# Fitting a minibinder to a Terribacillus glyoxalase-family protein

A surface that mixes small hydrophobic side chains, flexible charges and exposed backbone poses a chemical problem: a binder must cover the nonpolar parts without leaving buried polar groups short of partners. Such was the site on this target, a glyoxalase/fosfomycin resistance/dioxygenase domain-containing protein from Terribacillus.

Target sequence: MFKIELFVHKLSASVVFYRCLLGKGCTAHDEKSALFKAEGSGSLLLTDEAVLHADHYFASMAESRKGKGVELILPVDDVEMVYNKFKNIYPDHIESKIIARPWGKLDFRVIDPDGYYVRVTS

Starting minibinder, 85 residues: SLIAKMIATDENGKTIEAEFEFDENEDDKVKDILKKEAGLKKKDMKIIFEPGEDNGNPNEVEVLFKVKVKGQKKPVRVKLTISPQ

Folding the sequences together gives this model.
Amino acid sequence: MFKIELFVHKLSASVVFYRCLLGKGCTAHDEKSALFKAEGSGSLLLTDEAVLHADHYFASMAESRKGKGVELILPVDDVEMVYNKFKNIYPDHIESKIIARPWGKLDFRVIDPDGYYVRVTS
Amino acid sequence: SLIAKMIATDENGKTIEAEFEFDENEDDKVKDILKKEAGLKKKDMKIIFEPGEDNGNPNEVEVLFKVKVKGQKKPVRVKLTISPQ
Repeated sequence: MFKIELFVHKLSASVVFYRCLLGKGCTAHDEKSALFKAEGSGSLLLTDEAVLHADHYFASMAESRKGKGVELILPVDDVEMVYNKFKNIYPDHIESKIIARPWGKLDFRVIDPDGYYVRVTS
Repeated sequence: SLIAKMIATDENGKTIEAEFEFDENEDDKVKDILKKEAGLKKKDMKIIFEPGEDNGNPNEVEVLFKVKVKGQKKPVRVKLTISPQ
């Protein structure tokens, strides 16, 4: 349904981060962006914030907290497996450890390199 | 702390290997290594991230990319393997 674009400070850092969460590589795009596609569903485009020219709506975003008021919800096939891998690589990026929710889902919560909040769920 | 292990193959098939701390400057570090080891100019390099497969190792992340170099027909192909120290 939605395709989401995140403007990021360092593209390489964000690519490694989402590669770790998704277990799949990005599609080659260009030197300033990387695209992660899910089969039959949304996509995540990571774009180097340096492409933002002075009249862009987001031109001042690099100086403020990114993603305020937005939570990205990332469904994965095996939340426990992803959590255990993610904890080994990015322990300091875990905001909420894996927990079973009353609505029958498992999730954990992470903060990406730019401060974007991600819920990783079953 | 995370360590990046770099394996690159230049246009002539020569292998370049390096290791560095993984931080927010990996693209600059890769370019610096290619400048030093292959005689390339940083201004001529463009990094394009490529698809890859999960290798099943829960303690590392692999990232593939090509470095397109002005004046070269073949890109330099690079693999970074990032793992805890």

All structures and effects on binding described here were computed rather than measured. Each mutant was made from the working design, the best one up to that point, and compared with it. Target residues are labelled as such, and all others belong to the binder.

## 1. E24D/P84E

Loop residue E24 rested against target K10, while P84, in the fifth strand, only grazed target N88 and I89. Together the replacements reduced predicted binding, and the starting design was kept.

D24 made a backbone hydrogen bond to target K10 in place of the packing, and E84 remained peripheral. Either the lost packing or a new charge near nonpolar target I89 could have been responsible.

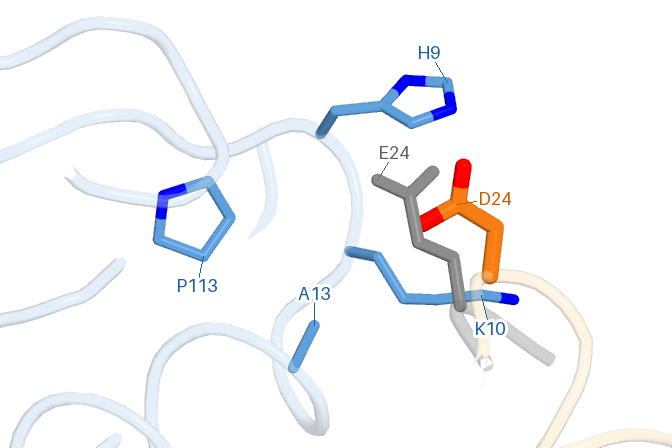
E24D near target K10 and A13, with the old side chain in gray, the new one in orange and target residues in blue. In every panel, a dashed line is a polar contact in that particular model; the text goes by what most predictions agree on, which may be fewer bonds.

## 2. E26F

In the first helix, E26 formed a hydrogen bond with target S12. With phenylalanine there, the modelled interaction got stronger, and this mutant became the working design.

The ring lay against target S12 and V16, probably covering that helical surface better than a carboxylate could. Neighboring D27 gained a salt bridge to target K10 and both packed against and hydrogen-bonded to target S12, so the serine still had a polar partner. I82 lost contact with target V16.

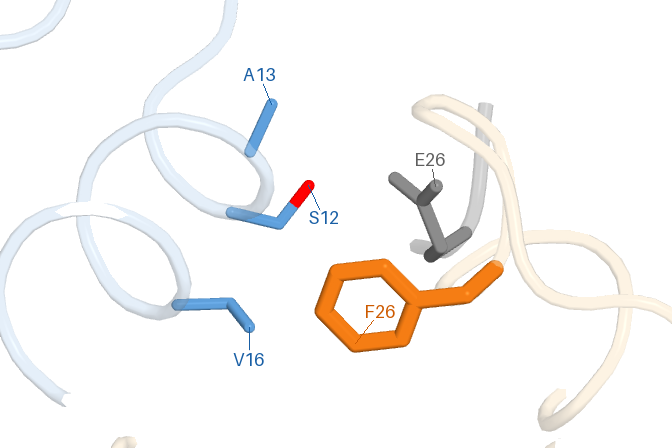
E26F beside target S12, A13 and V16.

## 3. E24D/L64P

E24 now only brushed target K10, S12 and A13, and L64, in the fourth strand, had no consistent contact. Predicted binding improved, and both replacements were carried forward.

D24 settled against target A13. P64 and V63 packed against target R19, whose backbone hydrogen-bond partner switched from E53 to E50, and D54 added packing with target K85. Enclosing the arginine's long side chain may have helped. E24D had also appeared in a weaker mutant, so its own contribution was uncertain.

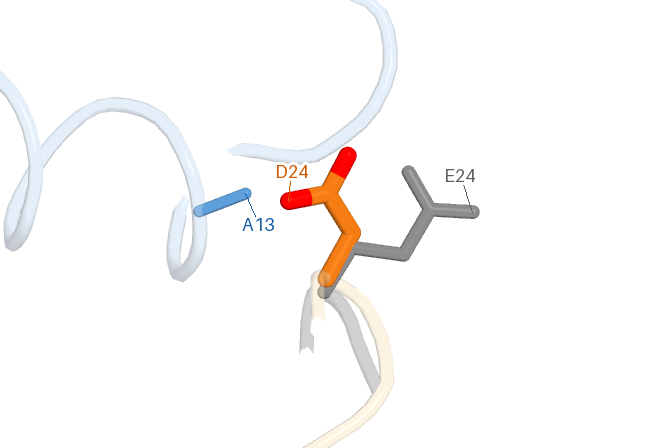
E24D next to target A13.

## 4. L2I/D24E/P58V

L2, in the first strand, touched target I89, and D24 touched target A13. Loop residue P58 lay against target K85 and made a backbone hydrogen bond to target N88. The combination was predicted to diminish binding sharply and was dropped.

The binder could no longer be placed reliably on the target, leaving no contacts to explain the loss or to single out a replacement.

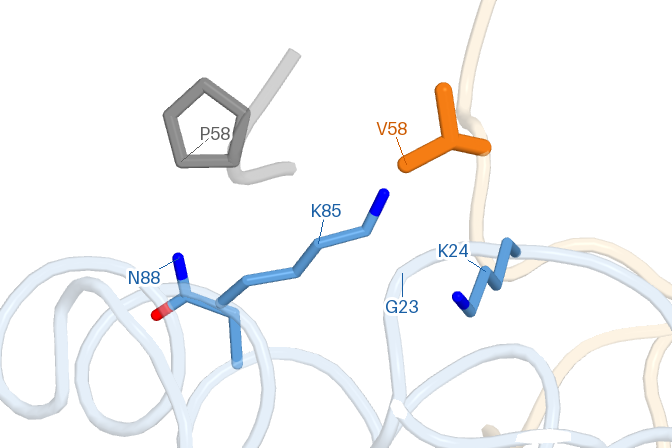
P58V overlaid on the earlier design's pose, near target K85 and N88.

## 5. G52W

Loop residue G52 was hydrogen-bonded to target G25, backbone to backbone. Tryptophan made the modelled interaction much weaker, so glycine stayed.

W52 preserved that bond and added packing against target R19 and G25, but P64 lost its contact with the arginine. The large ring may have disturbed the arrangement there, or the loop may have needed glycine's conformational freedom.

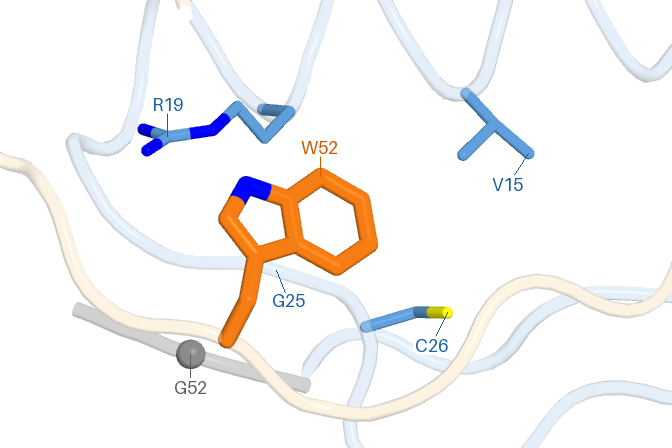
G52W with target V15, R19, G25 and C26.

## 6. D24S/N57G/P64E

D24 sat against target A13, loop residue N57 skimmed target K85, and P64 leaned on target R19. Predicted binding was reduced, and none of the replacements was retained.

S24, G57 and E64 all made only glancing contact. Despite some gains elsewhere, D28 lost a salt bridge to target K10 and D54 its packing with target K85. E64 formed no salt bridge with target R19, a reminder that nearby opposite charges need not pair. Lost packing was a plausible cause.

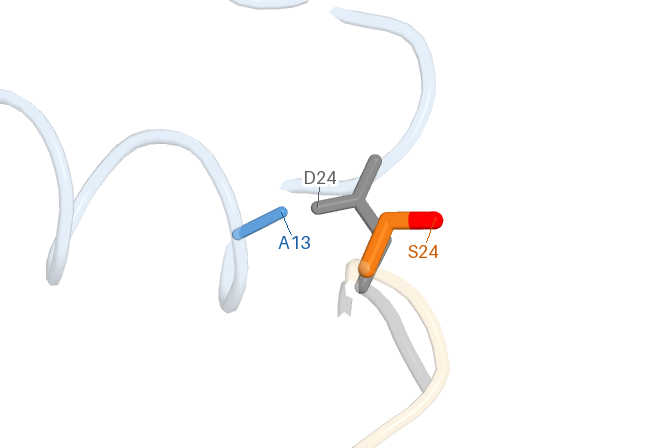
D24S beside target A13.

## 7. D24Q/F49D/E50Q

D24 contacted target A13, and F49, in the third strand, covered target S12, V15 and H29. The backbone of loop residue E50 bonded to target R19. The modelled interaction got weaker, leaving the working design as it was.

D49 formed a salt bridge with target R19 and contacted target V15, C26 and H29. Q50 kept the backbone bond, Q24 made one to target K10, and D28 lost its salt bridge to that lysine. The new ion pair may not have repaid the cost of removing an aromatic ring and drawing a carboxylate out of water, though F49D was never tested alone.

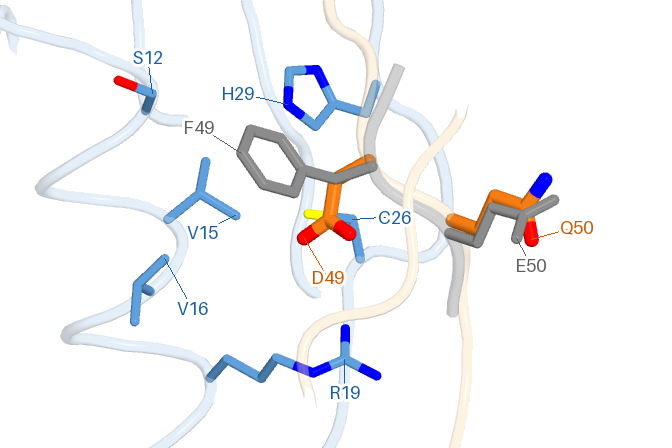
F49D/E50Q among target S12, V15, R19, C26 and H29.

## 8. D54E/P58F/N59Y

These residues shared a loop. D54 bonded to the backbone of target G23 and formed a salt bridge with target K85, P58 contacted target K85 and N88, and N59 hydrogen-bonded to target N88. Predicted binding was greatly reduced, and the mutant was discarded.

No dependable bound arrangement emerged. A longer acid and two bulky rings may have been too much for a loop with closely spaced polar contacts.

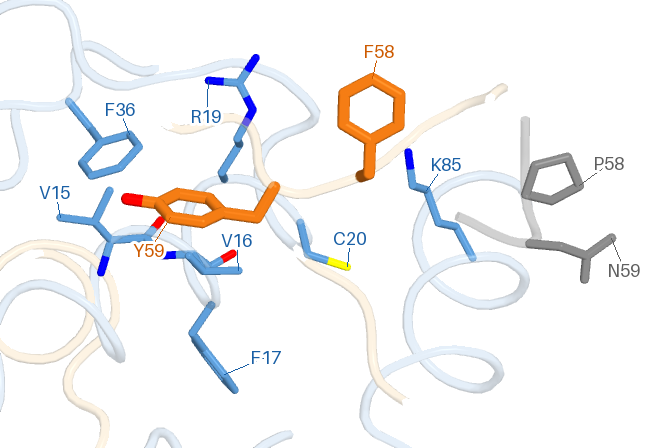
P58F/N59Y superimposed on the earlier design's pose, with target V16, R19, C20 and K85.

## 9. L2N/N25D/I48F

L2 packed against target I89, loop residue N25 hydrogen-bonded to target K10, and I48, in the third strand, touched target D30. These replacements were predicted to boost binding, and all entered the working design.

N2 hydrogen-bonded to the backbone of target I89, D25 formed a salt bridge with target K10, and F48 spread across target D30 and E31. A polar partner for exposed backbone, a complementary charge and a broader packing surface could each have contributed.

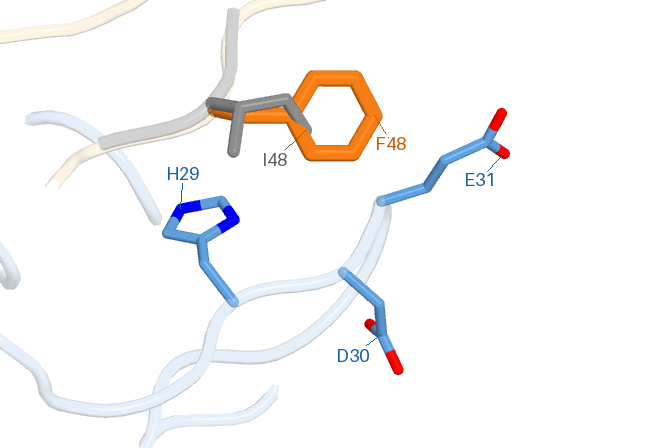
I48F alongside target H29, D30 and E31.

## 10. E53Q/V61I

Loop residue E53 scarcely reached target G23 and K24, whereas V61, in the fourth strand, nestled against target C20 and I89. Predicted binding was essentially unchanged, and the pair was not adopted.

Both new residues repeated the old contacts. N57 gained a backbone bond to target K85 as P58 lost its packing there. The hydrophobic patch apparently accepted an extra methylene without rewarding it.

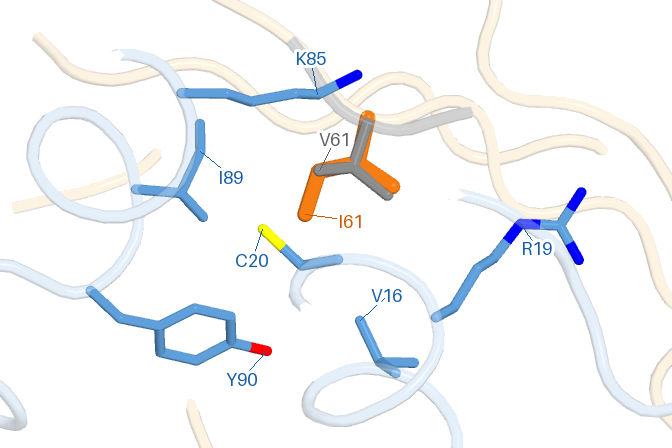
V61I surrounded by target V16, R19, C20 and I89.

## 11. D25Y/N57L

D25 held a salt bridge to target K10, and N57 lay at the fringe of target K85. The modelled interaction became far weaker, so both residues stayed.

The mutant's position on the target was too uncertain for its contacts to be read. Removing the lysine's acidic partner was a possible cause, but so was putting leucine in a polar loop.

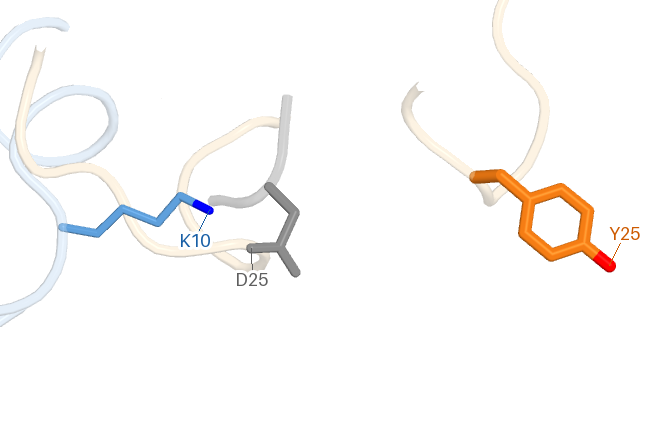
D25Y laid over the earlier design's pose, beside target K10.

## 12. P58V

P58, which rested on target K85 and bonded through its backbone to target N88, was now replaced alone. The change made little difference to predicted binding, and proline was kept.

Valine reproduced both interactions, so the proline ring seemed dispensable. The loss in mutant 4 therefore more likely arose from the other replacements or their combination, although the working design had since changed.

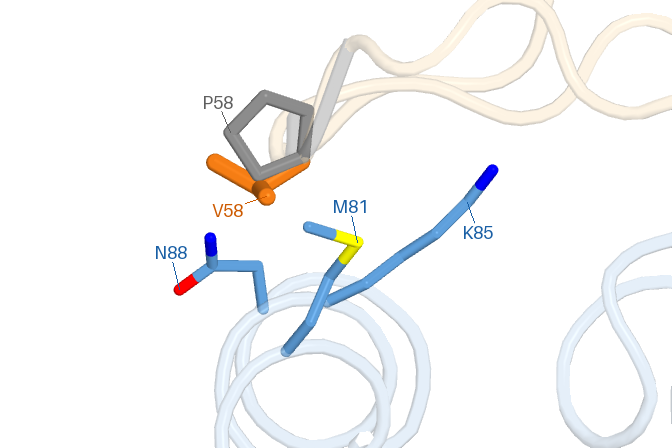
P58V with target M81, K85 and N88.

## 13. G52Y

G52 still paired with the backbone of target G25. Tyrosine was predicted to diminish binding and was not retained.

Y52 kept the backbone bond and pressed against target R19, but E50 lost its bond to that arginine, and D54 and P58 lost packing with target K85. As with tryptophan, an added ring seemed to win its own contact at its neighbors' expense.

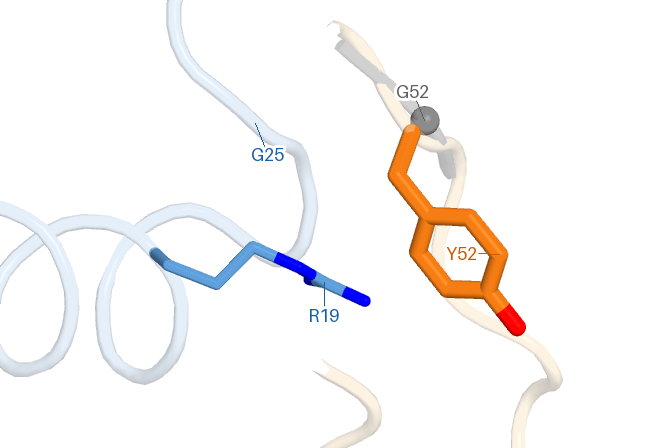
G52Y near target R19 and G25.

## 14. F26V/P84K

F26 covered target S12 and V16, while P84 made only slight contact with target N88 and I89. This pair reduced predicted binding and was set aside.

V26 reached target S12 but not V16, and K84 stayed marginal. D27 lost its salt bridge to target K10, and P58 its packing with target K85. Valine was probably too short to stand in for the ring, consistent with mutant 2, though P84K may have contributed.

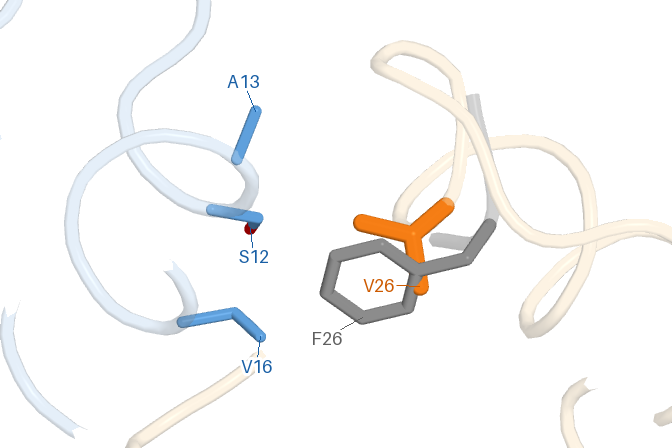
F26V facing target S12, A13 and V16.

## 15. E50A/V61M

E50 used its backbone to bond to target R19, and V61 touched target C20 and I89. The modelled interaction stayed about as strong, and the working design was kept.

A50 preserved the bond, suggesting that the acidic side chain mattered little. M61 kept valine's contacts and also reached target V16. Packing increased elsewhere, but D27 lost its hydrogen bond to target S12, and these effects may have cancelled.

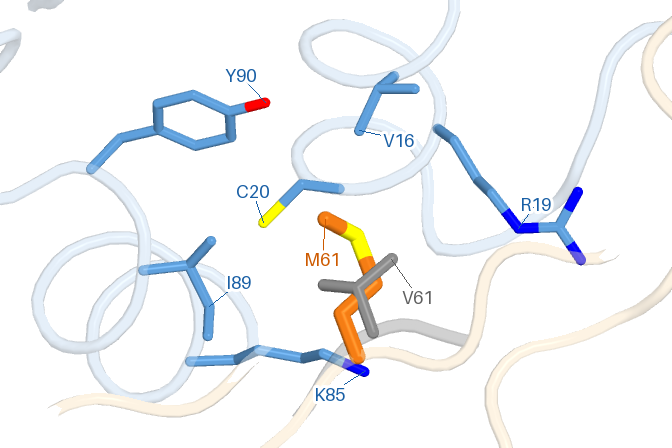
V61M amid target V16, C20, I89 and Y90.

## 16. F22N/V61T

Loop residue F22 lay against target V16, and V61 against target C20 and I89. Predicted binding fell steeply, and neither replacement was kept.

N22 made no lasting contact, and T61 touched target R19 and C20 but no longer I89. F49 shifted its contacts, and G52 lost its backbone bond to target G25. Making both side chains polar probably weakened the hydrophobic contact and let the binder slip.

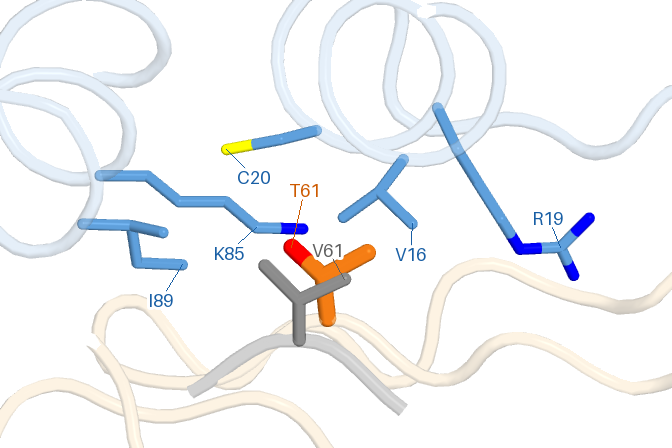
V61T with target V16, R19, C20 and I89.

## What the predictions favored

Mutant 9 was the best design overall. It carried L2N/E24D/N25D/E26F/I48F/L64P, with a confidently modelled interface and greatly improved predicted binding relative to the start.

Final sequence: SNIAKMIATDENGKTIEAEFEFDDDFDDKVKDILKKEAGLKKKDMKIFFEPGEDNGNPNEVEVPFKVKVKGQKKPVRVKLTISPQ

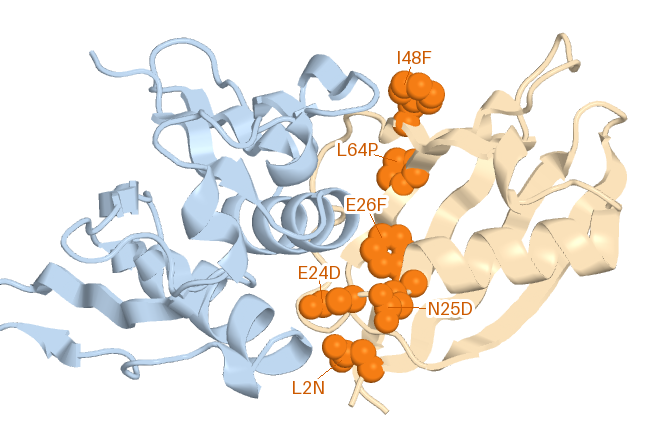
The whole final complex, with the target in pale blue, the binder in pale orange and side chains that differ from the start as orange spheres.

The predictions favored hydrophobic cover for the target's helices: F22, F26 and V63 on target V16, F49 on target V15, and a nonpolar residue at position 61 against target C20 and I89. Valine, isoleucine and methionine all appeared acceptable there. Only the gain from F26 was isolated. P64 against target R19, F48 across target D30 and E31, and the short polar residues N2 and D24 arrived in favorable combinations.

Around that center, the favored design paired D25 and D27 with target K10, D54 with target K85, and K46 with target E31. It also kept the backbone bonds from G52 and D54 to target G25 and G23, and the hydrogen bond from N59 to target N88.

The predictions argued against aromatic residues at position 52. Less directly, they disfavored shrinking F26, making positions 22, 49 or 61 polar, removing the charge at position 25, and enlarging several residues at once between positions 54 and 59.